The target is a glycoside hydrolase family 95-like protein from Akkermansia, possibly a single domain of it: MQDGFQVILLAPALADGWKKGSATGLRTRGGLKVDLSWQNGRVQATATATRPGKFRFMHQGRKKDLSMNKGETARLDFPPLSH

The starting design is a 94-residue minibinder: SNPEDDYVVFRLAPEFRDEFVKIMREALEAYRGKLSPKRYDELKKIIEQLEKNGSATSKNVPEGEEPGGWNQFDNPIVLLMYLASKYAALKAAQ

Modelled complex:
């Protein structure tokens, strides 16, 4: 998609109405299963690859690029932006 | 035995439910012109589930059936989360 990376947008911008919650069972292009949760602006996620791929995880302009093998699990943590 | 296997489950903290639902309804209407009628109805039903139960479930599209796969917005819950987030950011920017 972008430079050969599949772009994965983790959790939309957190409005006041999004203060605490979770979404499990998310599926993405490239064969990821993602479980995520958010609380007080922090987003945490676990991604498991069902096939090999390159993934760009993004949240609020921050990114993390990973090359993942089949069955590999990655943990992502995006703390709240300061202010 | 149970194929609960390929669903998105979205859960809201109960104390913020009414505010979430209000924002989600506003976002849905703001982006209605960019949605097919079928997609609009899907999102509206998700909002109704959230209002009634504080949670919503929607089945994922099967992977691997078509070249290129599906994007993360094929599930209506994921799309709704995105639109609500985008709408809230626009309102904050004034």
């Amino acid at each position: 998609m972008q430079d050969g990376f599949q772009v994965i947008l983790l959790a939309p911008a957190l409005a006041d109405g999004w203060k605490k919650g979770s979404a499990t069972g998310l599926r993405t292009r490239g064969g990821l299963k993602v479980d995520l949760s958010w609380q007080n602006g922090r987003v945490q996620a676990t991604a498991t690859a069902t096939r090999p791929g390159k993934f760009r995880f993004m949240h609020q302009g921050r990114k993390k690029d990973l090359s993942m093998n089949k069955g590999e699990t990655a943990r992502l943590d995006f703390p709240p932006l300061s202010h | 035995s149970n194929p609960e296997d390929d669903y998105v489950v979205f859960r809201l903290a109960p104390e913020f439910r009414d505010e979430f639902v209000k924002i989600m309804r506003e976002a849905l209407e703001a982006y209605r012109g960019k949605l097919s009628p079928k997609r609009y109805d899907e999102l509206k039903k998700i909002i109704e589930q959230l209002e009634k139960n504080g949670s919503a479930t929607s089945k994922n599209v099967p992977e691997g059936e078509e070249p290129g796969g599906w994007n993360q917005f094929d599930n209506p819950i994921v799309l709704l989360m995105y639109l609500a987030s985008k709408y809230a950011a626009l309102k904050a920017a004034q």

The binder's first strand pairs with the target backbone at K20, S22 and T24. Its helices cover target W18 and W38, while its loops reach the basic residues R27, R29 and R51. All structures and outcomes here are computed predictions, and no binding was measured. Each variant mutates the incumbent, the best binder so far, and is compared with it.

What does N60D/Q72D do? Binder N60 hydrogen-bonds to the backbone of target G25 and lies against R27, while binder Q72 bonds to the backbone of target L9.

Prediction: The variant scores below the incumbent and cannot be placed reliably on the target. Aspartate lacks the amide's hydrogen-bond donor, which may matter at either position.

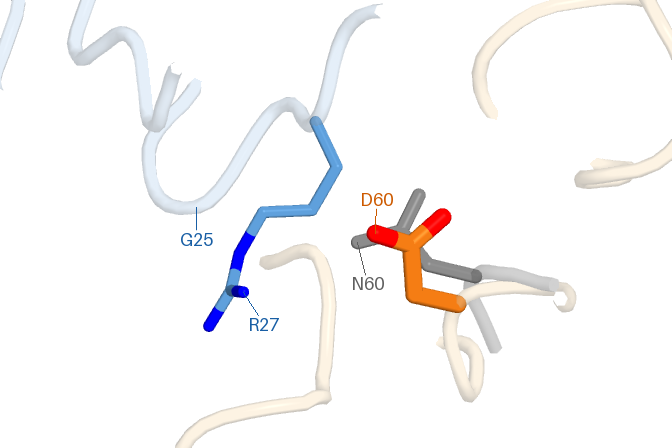
N60D beside target G25 and R27, with the old side chain gray, the new one orange and target residues blue. These views use one predicted model apiece and draw its polar contacts as dashes; the text follows the consensus of the predictions, so the two can differ.

How does E19L/S85I fare? Binder E19 grazes target G17. Binder S85, in the third helix, rests on target A13 and hydrogen-bonds to its backbone.

Prediction: The modelled interaction gets weaker, and the pose is uncertain. Replacing serine's small hydroxyl with a branched hydrocarbon is a plausible cause, though E19L may contribute.

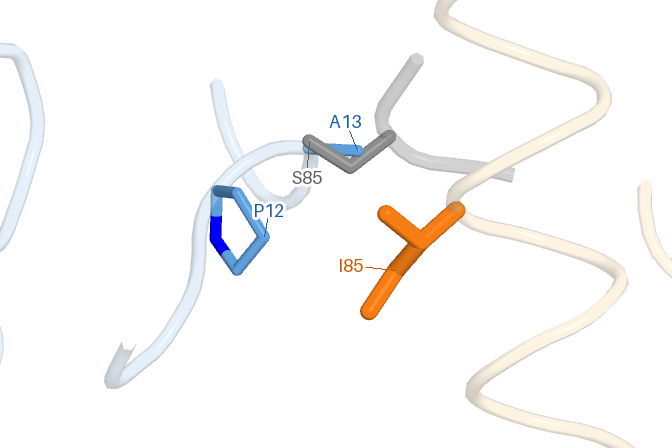
S85I near target P12 and A13.

What follows from D6W/Q72D? Binder D6 forms a salt bridge with target R27, and binder Q72 bonds to the backbone of target L9.

Prediction: Predicted affinity is lower, with no dependable pose. Tryptophan cannot keep the salt bridge, but Q72D, shared with the first variant, could also be responsible.

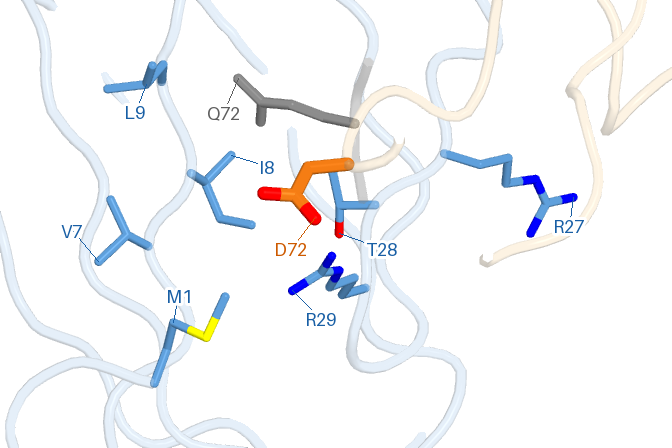
Q72D laid onto the earlier design's pose, near target I8, L9 and R27 to R29.

What is the effect of F10L/F20Y? Binder F10, on the pairing strand, contacts target W38. Binder F20, in the first helix, contacts target W18.

Prediction: The predicted effect is positive, and both mutations are carried forward. Binder L10 still meets target W38, while binder Y20 lies against target L14 and K19 and hydrogen-bonds to W38. Tyrosine's hydroxyl may help by adding a polar anchor to the ring, but the two mutations are not separated.

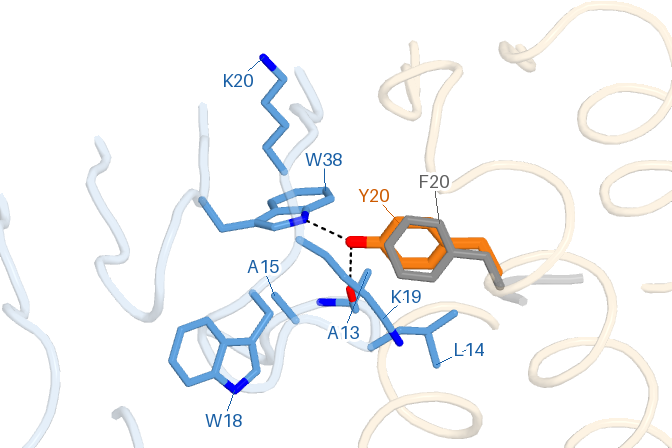
F20Y among target L14, W18, K19, K20 and W38.

How does N60P/Q72L compare? Binder N60 bonds to the backbone of target G25 and touches R27. Binder Q72 has no consistent partner in this incumbent.

Prediction: This variant is expected to be a weaker binder. The pose shifts, P60 only brushes target R27, and L72 finds no stable contact. Proline's inability to donate a hydrogen bond offers one explanation.

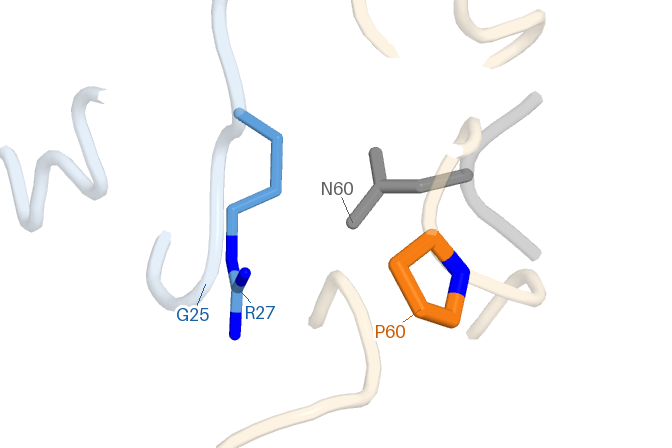
N60P beside target G25 and R27.

What happens with R11K? Binder R11 pairs with target S22, backbone to backbone.

Prediction: Predicted affinity is essentially unchanged, and the incumbent keeps R11. Lysine makes the same main-chain bond, which probably explains the tolerance.

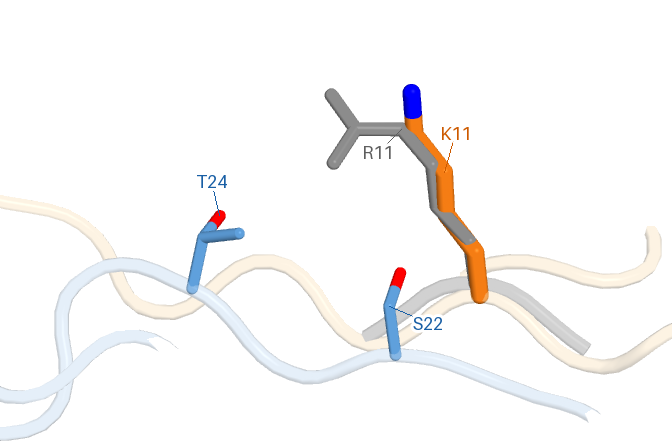
R11K beside target S22 and T24.

What does E15Q/V78M do? Binder E15 makes marginal contact with target K20, as does binder V78, in the third helix, with target L26.

Prediction: The variant scores above the incumbent and replaces it. M78 settles against target L26 and R27, while Q15 has no lasting contact. Methionine's longer nonpolar reach is the likelier reason, although E15Q cannot be excluded.

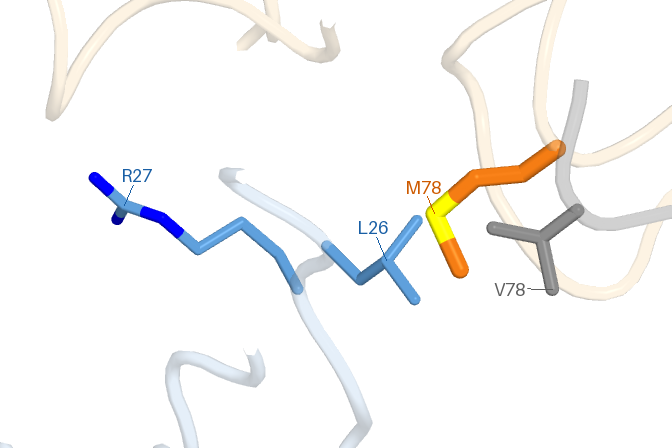
V78M beside target L26 and R27.

How does F73W fare? Binder F73 sits in a loop without a consistent target contact.

Prediction: The predicted effect is negative. W73 reaches target I8, L26, R27, T28 and V34, but binder M78 loses target R27 and binder M81 loses target A23. The larger ring may disturb neighboring packing, though the contacts alone do not explain the result.

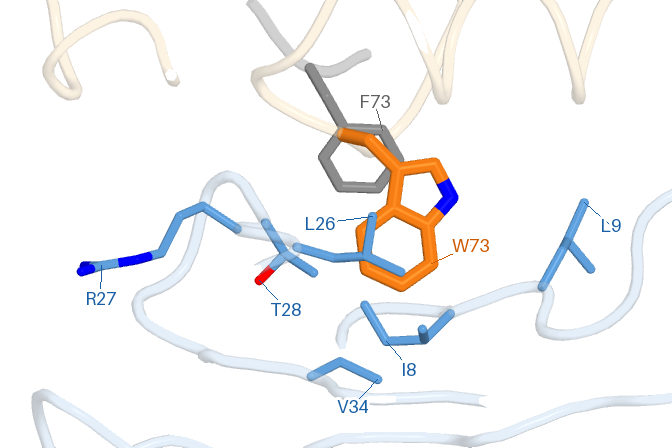
F73W near target I8, L26, R27, T28 and V34, with the old binder laid onto the new pose.

What follows from L10S/I23S? Binder L10 now lightly touches target S22, A23 and W38, and binder I23, in the first helix, grazes target K19.

Prediction: Predicted affinity is much lower. The binder shifts, with its S10 against target A23 and its S23 skimming target W18. Exchanging hydrophobic side chains for small polar ones probably loosens packing at the interface or within the binder.

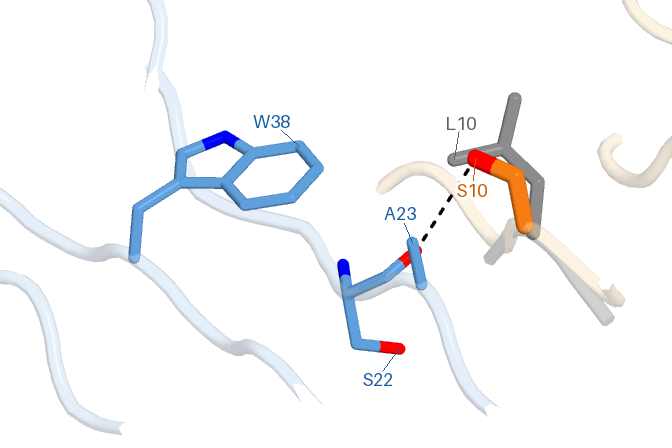
L10S near target S22, A23 and W38.

What about L10A/M78A? Binder L10 skims target S22, A23 and W38, while binder M78 rests on target L26 and R27.

Prediction: The modelled interaction gets weaker. A10 no longer reaches target W38, and A78 scarcely meets target L26. Alanine seems too short at one or both positions.

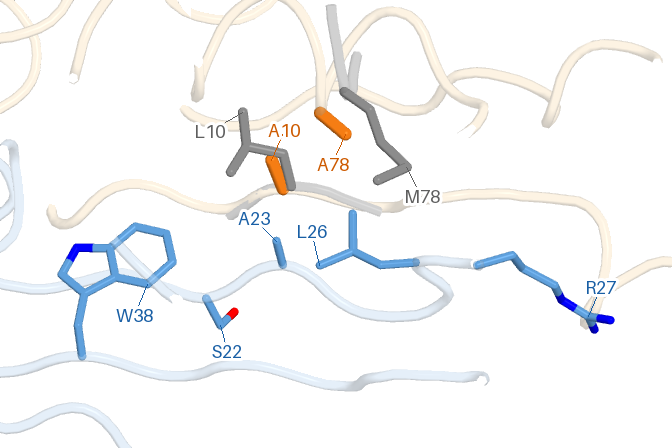
L10A/M78A with target S22, A23, L26, R27 and W38.

How does V8A compare? Binder V8, on the pairing strand, lies against target L26.

Prediction: The variant is expected to be a stronger binder and becomes the incumbent. A8 contacts target G25 and L26 in a shifted pose. New hydrogen bonds join binder R11 to target T24 and binder N60 to the backbone of target R27. A smaller side chain may let the strand seat more closely.

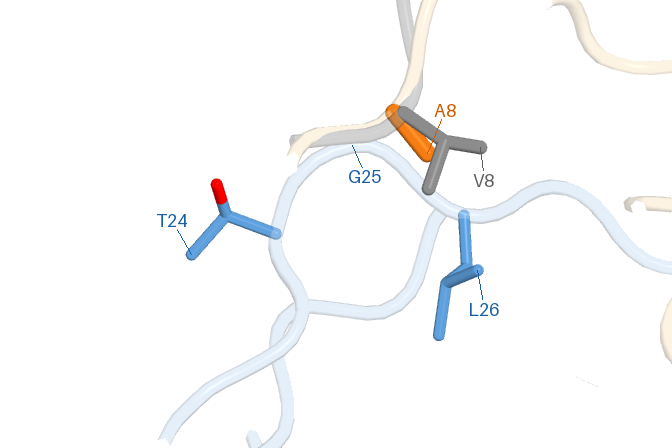
V8A beside target T24, G25 and L26.

What is the effect of E63Y? Binder E63, in a loop, forms a salt bridge with target R51.

Prediction: It scores below the incumbent. Y63 only grazes target R29, and binder W70 loses its contacts with target L9, A11 and P12. The charge pair may help position the whole loop.

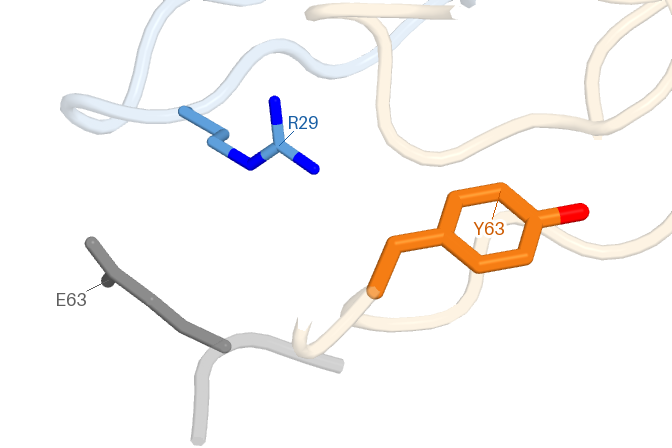
E63Y near target R29, with the old binder laid onto the new pose.

What happens with E19W? Binder E19, in the first helix, now forms a salt bridge with target K19.

Prediction: Predicted affinity is higher, and W19 is carried forward. It spreads across target G17, W18 and K19, while binder S85 gains contact with target W18. Broad aromatic packing apparently outweighs the charge pair. The earlier leucine here came with S85I, so it says little about this position alone.

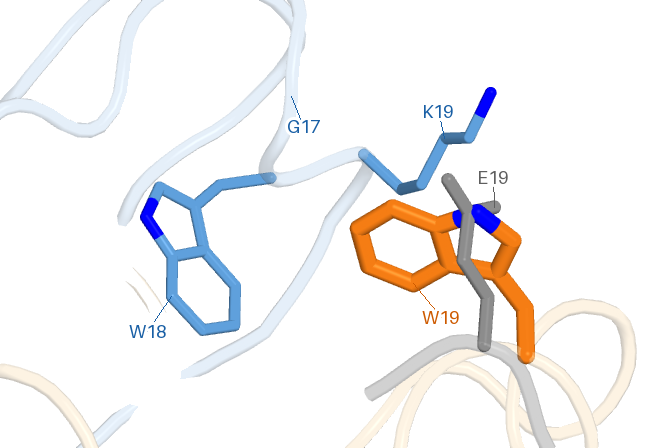
E19W beside target G17, W18 and K19.

What does E63D/N71G do? Binder E63 pairs with target R51. Binder N71, also in a loop, touches target L9 and makes a backbone hydrogen bond to R29.

Prediction: The predicted effect is negative. D63 merely brushes target R29, G71 hardly meets target L9, and binder W70 again loses its packing. Aspartate may be too short for the salt bridge, and glycine may slacken the loop.

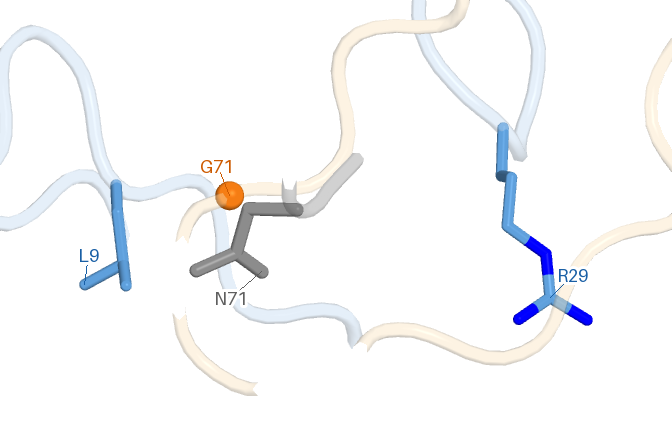
N71G near target L9 and R29.

How does D74E fare? Binder loop residue D74 shares a backbone hydrogen bond with target R27 and forms a salt bridge with R29.

Prediction: A weaker binder is expected. E74 keeps the backbone bond and touches target T28 and R29, but the salt bridge disappears, as does that between binder E63 and target R51. With charge unchanged, the added length is the likely problem.

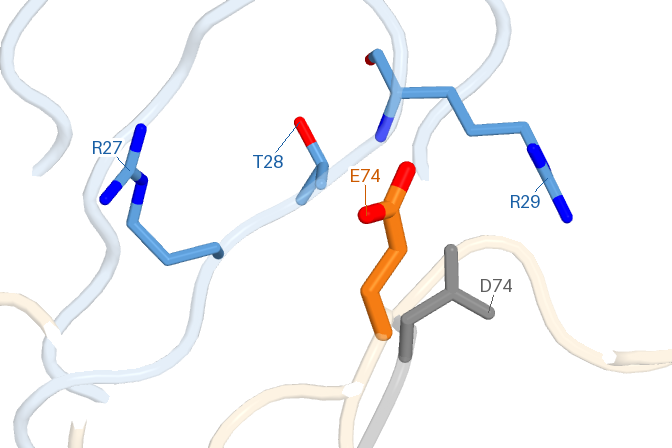
D74E beside target R27, T28 and R29.

What follows from L10N? In this incumbent, binder L10 rests against target W38.

Prediction: The modelled interaction gets much weaker. N10 hydrogen-bonds to the backbone of target S22 and gives up the packing against W38. Since asparagine is close to leucine in size, this suggests that the position needs nonpolar character.

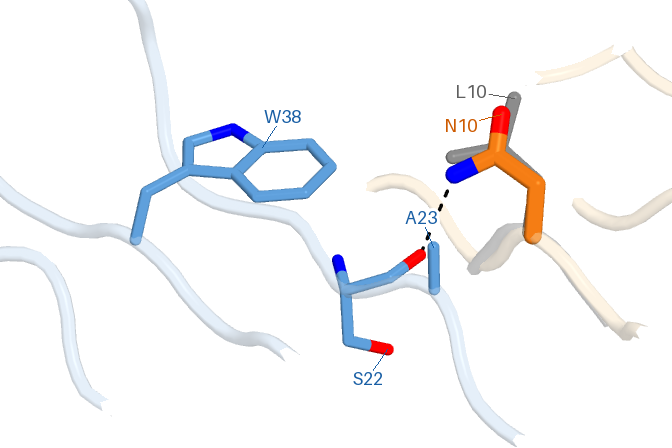
L10N near target S22, A23 and W38.

What about Y20R? Binder Y20 lies against target W18 and K19, and hydrogen-bonds to W38 and the backbones of W18 and K20.

Prediction: The variant scores far below the incumbent. R20 bonds to the backbones of target G17 and W18 but loses W38, and binder W19 comes away from target W18 and K19. A flexible cation probably cannot replace the rigid ring and its hydroxyl, especially beside target lysines.

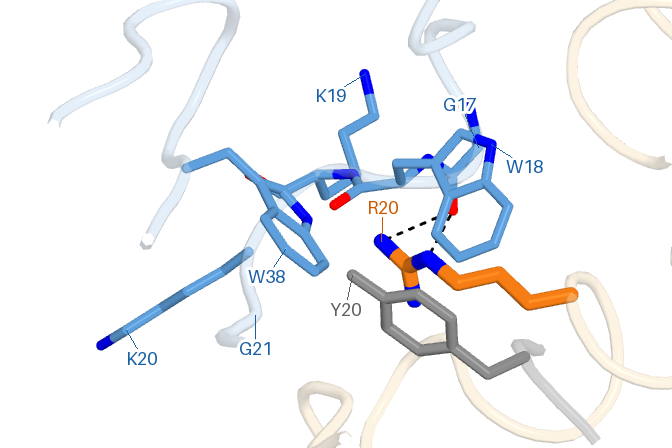
Y20R among target G17, W18, K19, K20 and W38.

How does F16I/A84L compare? Binder F16, in the first helix, covers target K19 and K20. Binder A84, in the third, touches target W18.

Prediction: Predicted affinity is far lower. I16 contacts target W18, K19 and K20, while L84 meets target A13 instead of W18. Binder Y20 loses its bond to target K20, and binder W70 loses target L9 and A11. Either new shape could disturb how the helices sit around target W18.

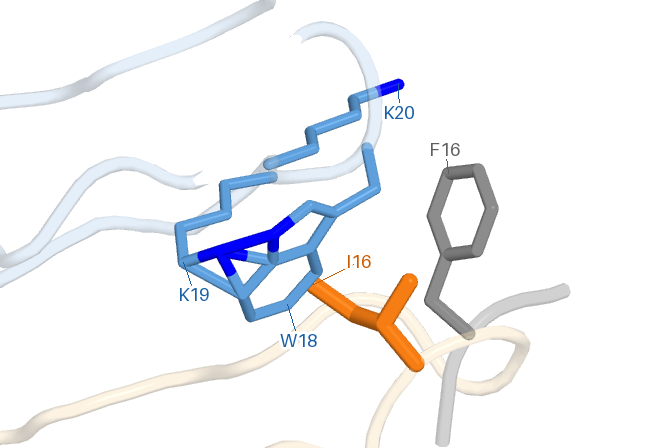
F16I beside target W18, K19 and K20.

The best design overall carries V8A/F10L/E15Q/E19W/F20Y/V78M and is expected to be a much stronger binder than the start: SNPEDDYAVLRLAPQFRDWYVKIMREALEAYRGKLSPKRYDELKKIIEQLEKNGSATSKNVPEGEEPGGWNQFDNPIMLLMYLASKYAALKAAQ

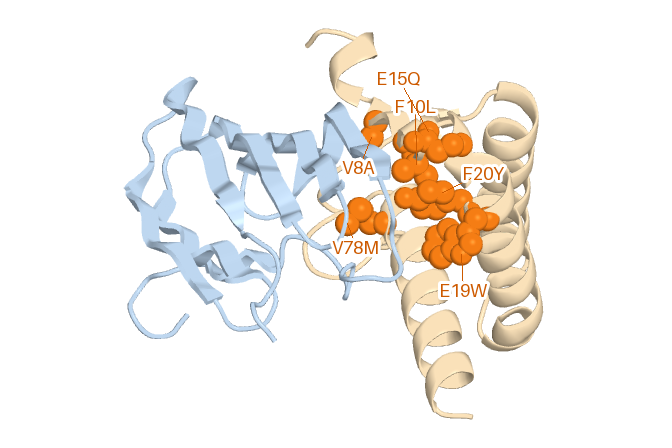
The final complex, with the target pale blue, the binder pale orange and side chains that differ from the start as orange spheres.

Against this target, the predictions favor a strand whose residues 9, 11 and 13 pair with the backbone of target T24, S22 and K20. That strand does best with a small residue at 8 and a hydrophobic one such as leucine at 10, facing target W38. Aromatics at binder 16, 19 and 20 cover target G17 to K20, with tyrosine at 20 also bonding to W38. Methionine at binder 78 reaches target L26, and small residues at binder 84 and 85 appear to suit the surface by target W18 and A13.

In the binder's loops, the predictions favor asparagine at 60 for bonds to the target backbone, glutamate at 63 for target R51 and aspartate at 74 for target R29. They disfavor polar residues at binder 10, arginine at 20, tryptophan at 73, and changes to the length or charge of those loop acids.